The target is a bacterial protein containing an L,D-transpeptidase catalytic domain, and the sequence used may represent a single domain of it.

Target sequence: MDLIVKRVGDGWQASYGGKVWRAAVGRSGIQAEKTEGDGVSPIGCWPILRVLYRADKLAAPPVSVFETARIEPNDGWCDAPDHPDYNRPVSLPFEASHEEMWREDDVYDIVVVLGHNHDPIVPGAGSAIFLHVASEGYGPTAGCAALTREDLLEFLAMARPGTRLCFQGED

The site comprised a helix bearing both charged and nonpolar side chains, together with neighbouring loops. The binder was a nanobody of 117 residues, numbered sequentially along its chain rather than by an antibody scheme.

Starting design: EVQLVESGGGLVQPGRSLTLSCAASGFTVSTRILGWYRQAPGKQRELVAAIYYEHINYADSVKGRFTISRDNAKNSIYLQMNSLRPEDTALYYCAALTLKGGVEGYWGQGTQVTVSS

Predicted complex (target, then binder):
């Protein structure tokens, strides 16, 4: 059973195990073709690899069957397509383009790492496609899926081993 | 008023068993994410086991040894701990994690489990 993310009406929804939640996706919507920086949420089913969280913002680690680790202030994620560490976690300071995982806002309070462009990693095919906490108003992401903190915690508590996140295209 | 009261901690020898209980009041246990967390000295608080409807989660370090259960009639959850090891020594907390209003939840005061010869 997988977490299905799709367009419903003018918005986006995620569903799992009979639960339905409002979601946000990339600003360019759910598409088959993805390149680095294009705002696309890539069609396909991507395994959940692990859960990262802000231990300073959560009273305890999320309830989850997946491997769970703390986000530290020096955690980054390389998004430089030409770098050997492209689409991998890195330690800051880092010499190439990267995201900082310790953000000032709340959107990376919980980050679910997905197996998009992961094994093998194809340069330029996209990086840092996560499931994370939605911004207020469900603003579009740069390609990630997003749920509210409460809905994400509920999903994680329900999710079984082997659950994937599927960005579902329109028919 | 929401309260969680843990009991059943103590000093036990390695290889023995212990049952922790958590009595809840002010809410119904069947509708919340409920779990056991533990914190050893000098370590961070970690998930041990949790239950939400039919969904059960265990930390890898306790799988096959610990069992969480819920008794709706007694509004309680339990942690059966078998084959205890010295590394299971910790302060064990019962928690009810709210799905609304954030991750703060409700916490008991904890019950100490000490596993030593």

All structures and outcomes here were computed, and experiments might show different effects on binding. Initially, the binder's CDR loops met target residues E154, A157 and M158 on the helix and V63 to V65 on a loop, while its framework mainly covered target A59 to V63. Each variant was made from, and compared with, the running best.

## Variant 1: L97M

The CDR3 mutation L97M was predicted to weaken binding. Leucine had only grazed target V63, and the methionine variant could not be placed reliably. A longer, more flexible chain may have fitted this space less well.

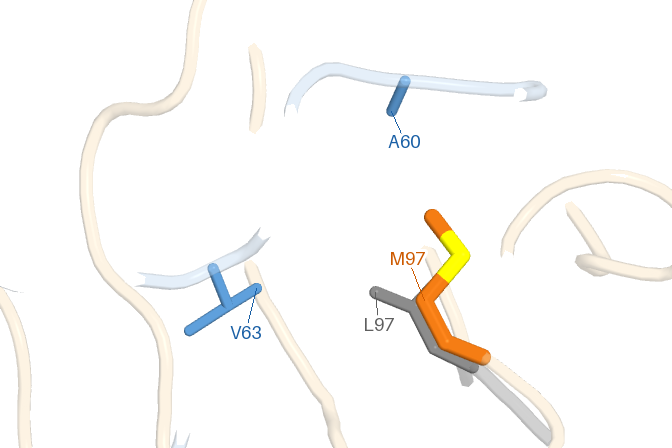
L97M near target A60 and V63, with the old side chain gray, the new one orange and target residues blue. In every panel, a dashed line is a polar contact in that particular model; the description keeps to bonds found in a majority of the models.

## Variant 2: N57T

N57T, in CDR2, ranked better and became the running best. Asparagine had rested against target V63 and S64 and hydrogen-bonded to the backbone of V65 and A157. Threonine gave up those bonds but extended the packing to V65, which may have compensated in this setting.

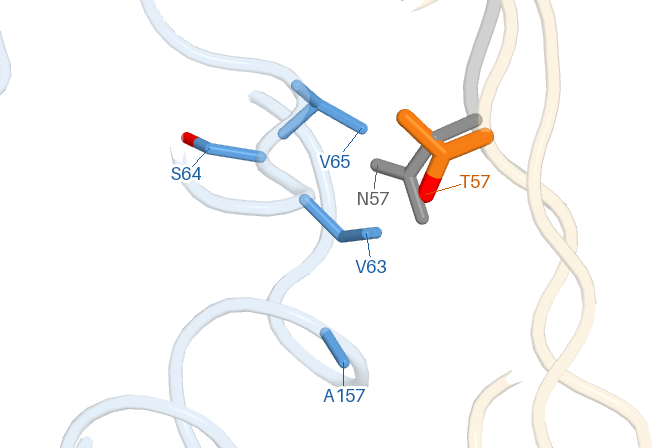
N57T beside target V63, S64, V65 and A157.

## Variant 3: T57M

With T57M, the nanobody was predicted to bind far more weakly. Threonine had lain along target V63 to V65, whereas methionine yielded no dependable arrangement, possibly because it was too long for the space.

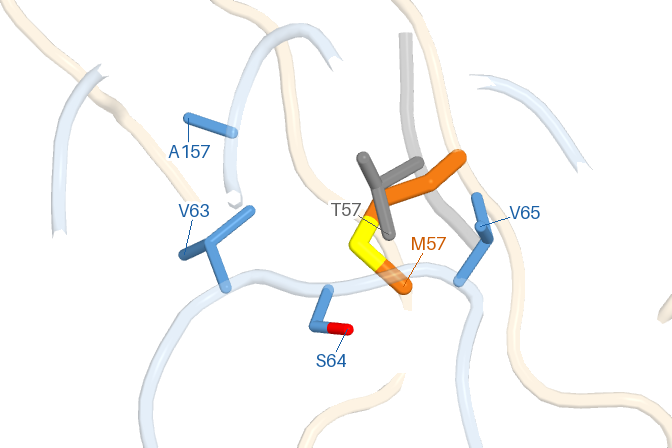
T57M beside target V63, S64, V65 and A157.

## Variant 4: H55F and L97I

Together, H55F in CDR2 and L97I in CDR3 were predicted to strengthen binding, and both were carried forward. Phenylalanine lost histidine's hydrogen bond to the backbone of target M158 but still lay against that residue, a suitable partner for a nonpolar ring. Binder position 97 exchanged a marginal contact with target V63 for one with L153. Elsewhere, binder T57 and the backbone of I56 gained hydrogen bonds to target R160. Neither mutation could be credited alone.

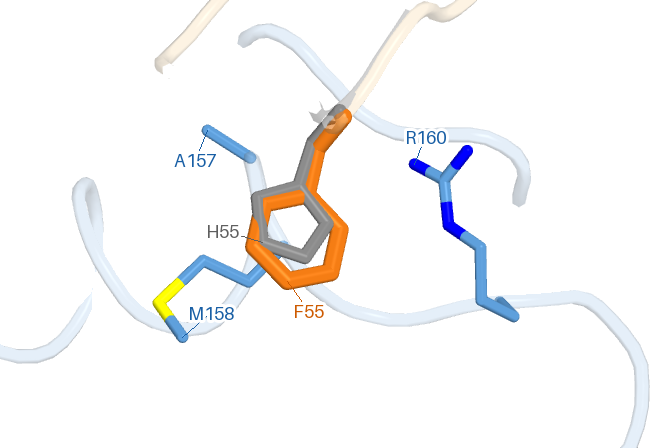
H55F with target A157, M158 and R160.

## Variant 5: R32A

The CDR1 mutation R32A ranked better and was retained. Neither side chain made a lasting contact with the target, and binder T57 lost its packing against target V63, so the contacts did not explain the gain.

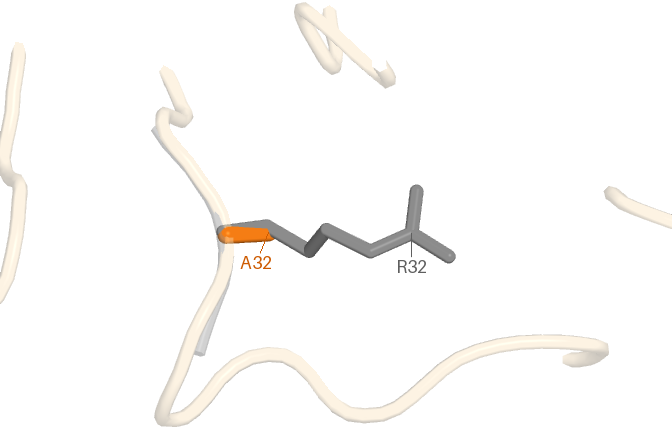
R32A, with no target residue close enough to be drawn.

## Variant 6: Y52N

Y52N, in CDR2, was predicted to weaken binding greatly. Tyrosine had hydrogen-bonded to target E154 while lying against E154, A157 and M158. The variant had no reliable placement, perhaps because asparagine offered neither the ring's surface nor its reach.

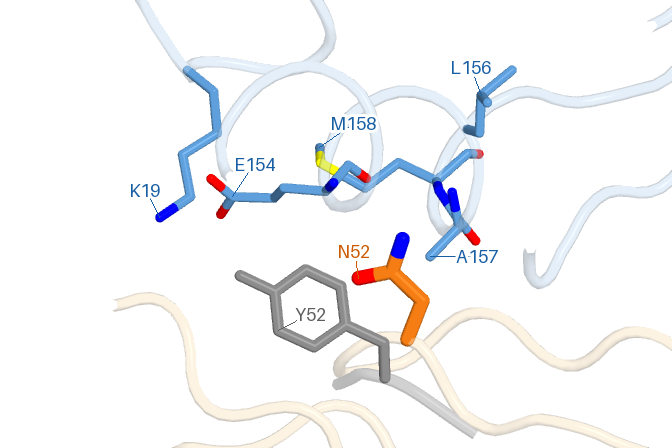
Y52N laid onto the earlier design's pose, near target E154, A157 and M158.

## Variant 7: Y52N and L99H

Combining Y52N with the CDR3 mutation L99H ranked far worse. Besides the tyrosine, this removed a leucine that had contacted target E150 and L153, and the modelled complex was uncertain. Because Y52N alone had been so costly, the histidine's effect could not be judged.

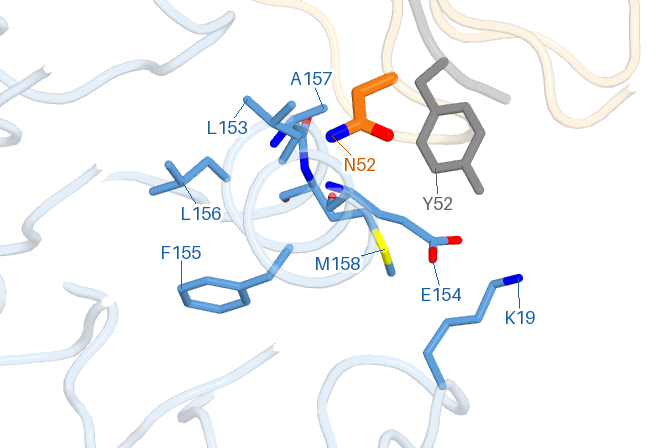
Y52N in the double variant, laid onto the earlier design's pose near target L153, E154, A157 and M158.

## Variant 8: L99N

The L99N variant was predicted to bind more weakly. Leucine's packing against target E150 and L153 shrank to a faint contact with E150, and binder F55 lost a contact with target R160. A new salt bridge between binder E104 and target R149 apparently did not make up for the lost nonpolar surface.

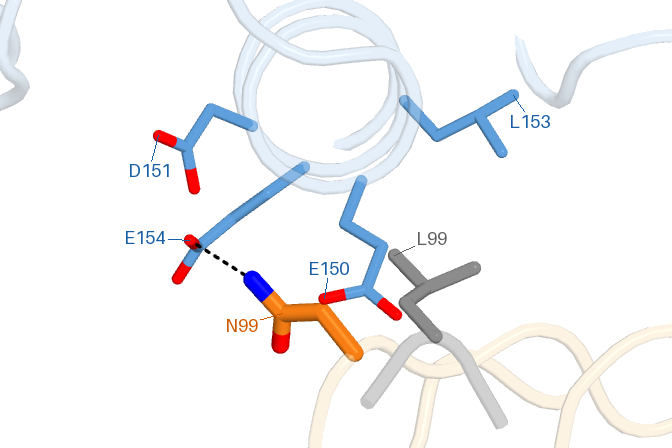
L99N facing target E150, D151, L153 and E154.

## Variant 9: L99Y and V103Y

The paired CDR3 mutations L99Y and V103Y ranked far worse. Y99 kept contact with target E150 but not L153, and Y103 made no steady contact where valine had met target R149. The larger rings may have fitted the helix poorly, although their effects were not separated.

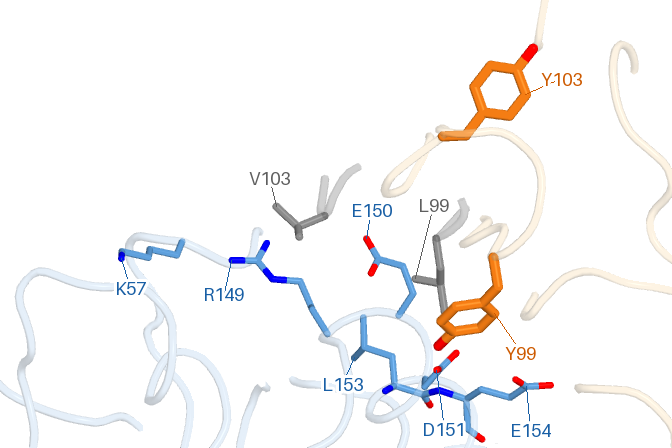
L99Y and V103Y near target R149, E150, L153 and E154.

## Variant 10: I33V

Shortening a CDR1 side chain through I33V was predicted to weaken binding substantially. Valine still met target V63 and A157, and binder T57 regained V63, but binder Y52 lost its contact with A157. Isoleucine's extra carbon may have helped to seat the tyrosine.

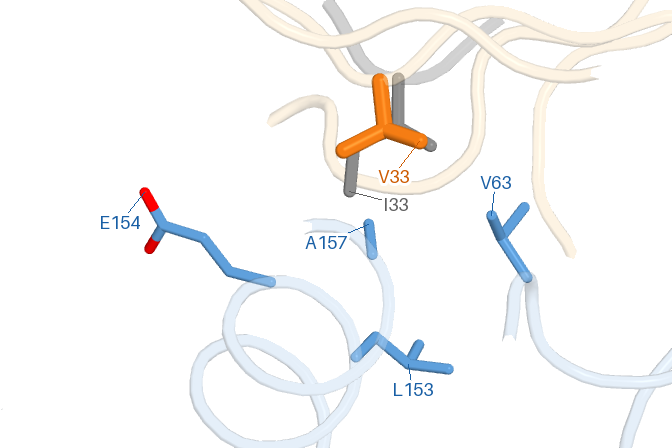
I33V with target V63, L153, E154 and A157.

## Variant 11: Y52D

Y52D ranked far worse than the running best. No trustworthy complex emerged once the tyrosine's contacts with target E154, A157 and M158 were removed. Aspartate might have been repelled by E154, but neutral asparagine had also fared badly, suggesting that loss of the ring was the shared cause.

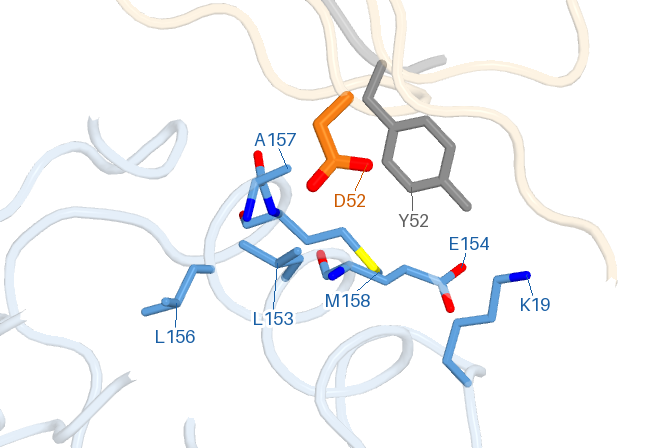
Y52D laid onto the earlier design's pose, near target E154, A157 and M158.

## Variant 12: I33L and T57S

A variant carrying I33L and T57S was predicted to bind more weakly. Leucine preserved the contacts with target V63 and A157. Serine only brushed its surroundings, whereas threonine had packed against target V65 and hydrogen-bonded to R160. That loosening was a plausible cause, but the altered branching at binder position 33 could also have contributed.

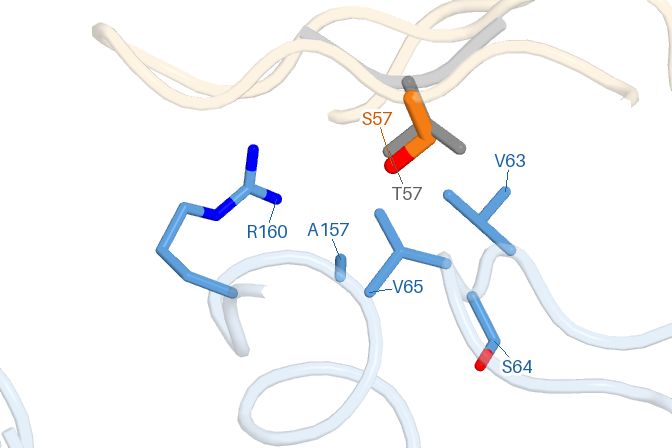
T57S among target V63, S64, V65, A157 and R160.

## Variant 13: F55N and T57A

F55N with T57A ranked far worse. N55 kept phenylalanine's contact with target M158 but not with R160, while A57 scarcely reached target V65 and lacked threonine's hydrogen bond to R160. The backbone bond from binder I56 to R160 also disappeared, suggesting that the smaller side chains jointly loosened CDR2.

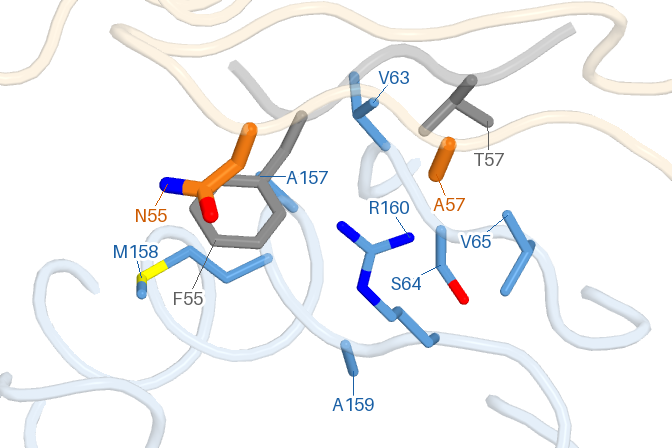
F55N and T57A near target V65, M158 and R160.

## Variant 14: I56K

In CDR2, I56K was predicted to weaken binding. The backbone hydrogen bond to target R160 persisted, so the contacts offered no explanation. Repulsion between the lysine and that arginine was one possibility.

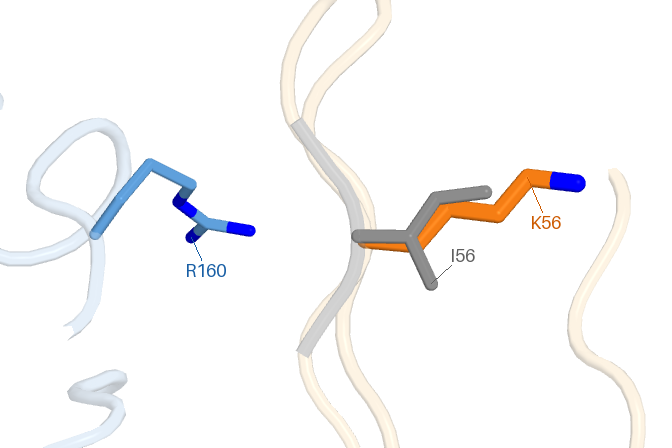
I56K beside target R160.

## Variant 15: T57N

With T57N, which restored the starting residue, the nanobody was predicted to bind more tightly and became the running best. Asparagine kept the contact with target V65 and hydrogen-bonded to the backbone of A159 instead of to R160. Binder I33 and I97 gained packing against target L153, while binder A50 and F55 lost contact with target V63 and R160, respectively. Since the opposite mutation had helped earlier, the preference probably depended on the intervening changes at binder positions 32, 55 and 97.

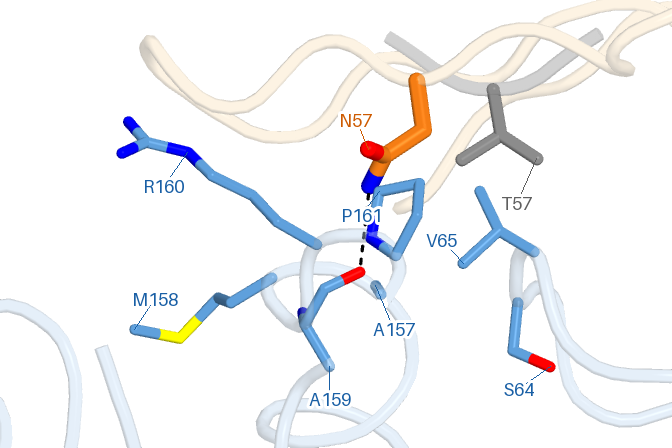
T57N near target V65, A159 and R160.

## Variant 16: L99N

On the new running best, L99N ranked far worse. Leucine's packing against target L153 gave way to a glancing contact with E150. Binder I33 and I97 also lost L153, and binder N57 lost its bond to target A159. Gains by binder Y37, A50 and W107 along the target's A59 to V63 loop seemingly could not offset this retreat from the helix.

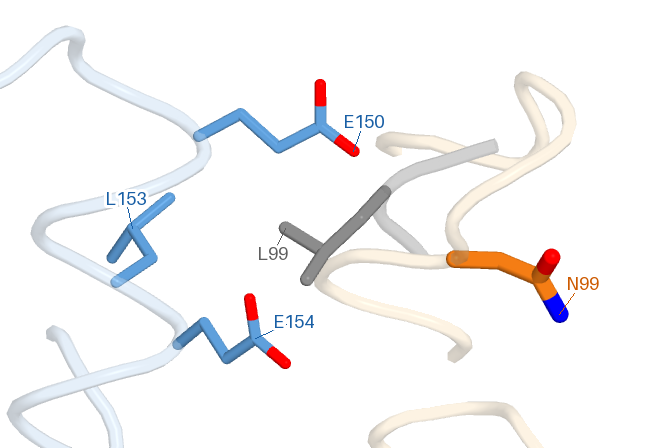
L99N facing target E150, L153 and E154.

## Variant 17: F55I

F55I was predicted to weaken binding sharply. Both side chains lay against target M158, so the contacts alone did not account for the difference. A flat aromatic ring may have covered the methionine better than a branched aliphatic chain.

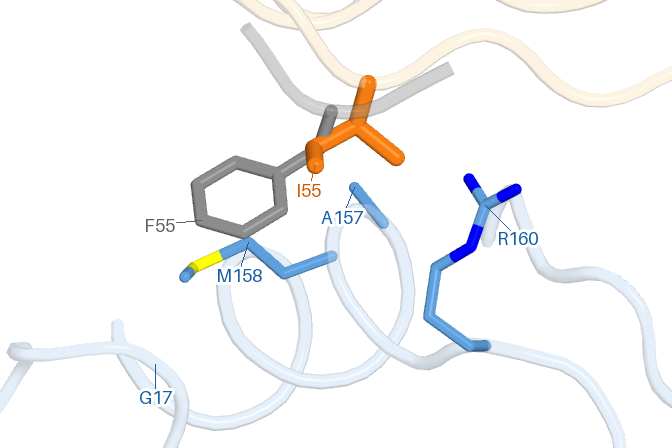
F55I with target G17, A157, M158 and R160.

## The resulting design and the target's preferences

The overall best was variant 15, which differed from the start by R32A, H55F and L97I. It ranked far better than the starting design, and its interface was modelled with confidence.

Final design: EVQLVESGGGLVQPGRSLTLSCAASGFTVSTAILGWYRQAPGKQRELVAAIYYEFINYADSVKGRFTISRDNAKNSIYLQMNSLRPEDTALYYCAAITLKGGVEGYWGQGTQVTVSS

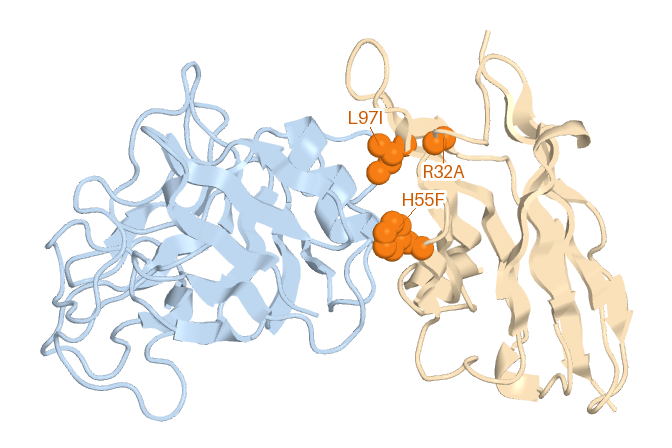
The final complex, with the target pale blue, the binder pale orange and the side chains that differ from the start as orange spheres.

The predictions favored a binder that covered the target's nonpolar patch of V63, L153, A157 and M158 with closely fitting side chains. On the binder, this meant isoleucine at 33 and 97, leucine at 99, phenylalanine at 55, and a tyrosine at 52 that also hydrogen-bonded to target E154. Binder position 57 suited a compact polar residue, asparagine or threonine according to its context, and alanine was preferred to arginine at 32 for reasons that remained unclear. Binder V103 extended the contact along the helix, while framework residues Y37, L47 and W107, which were never varied, covered the adjacent loop.

The predictions disfavored small polar replacements for binder Y52 or L99, methionine at 57 or 97, lysine at 56, and paired tyrosines at 99 and 103. Even the nonpolar substitutions I33V and F55I ranked far worse, suggesting that this site required a matching shape as well as hydrophobicity.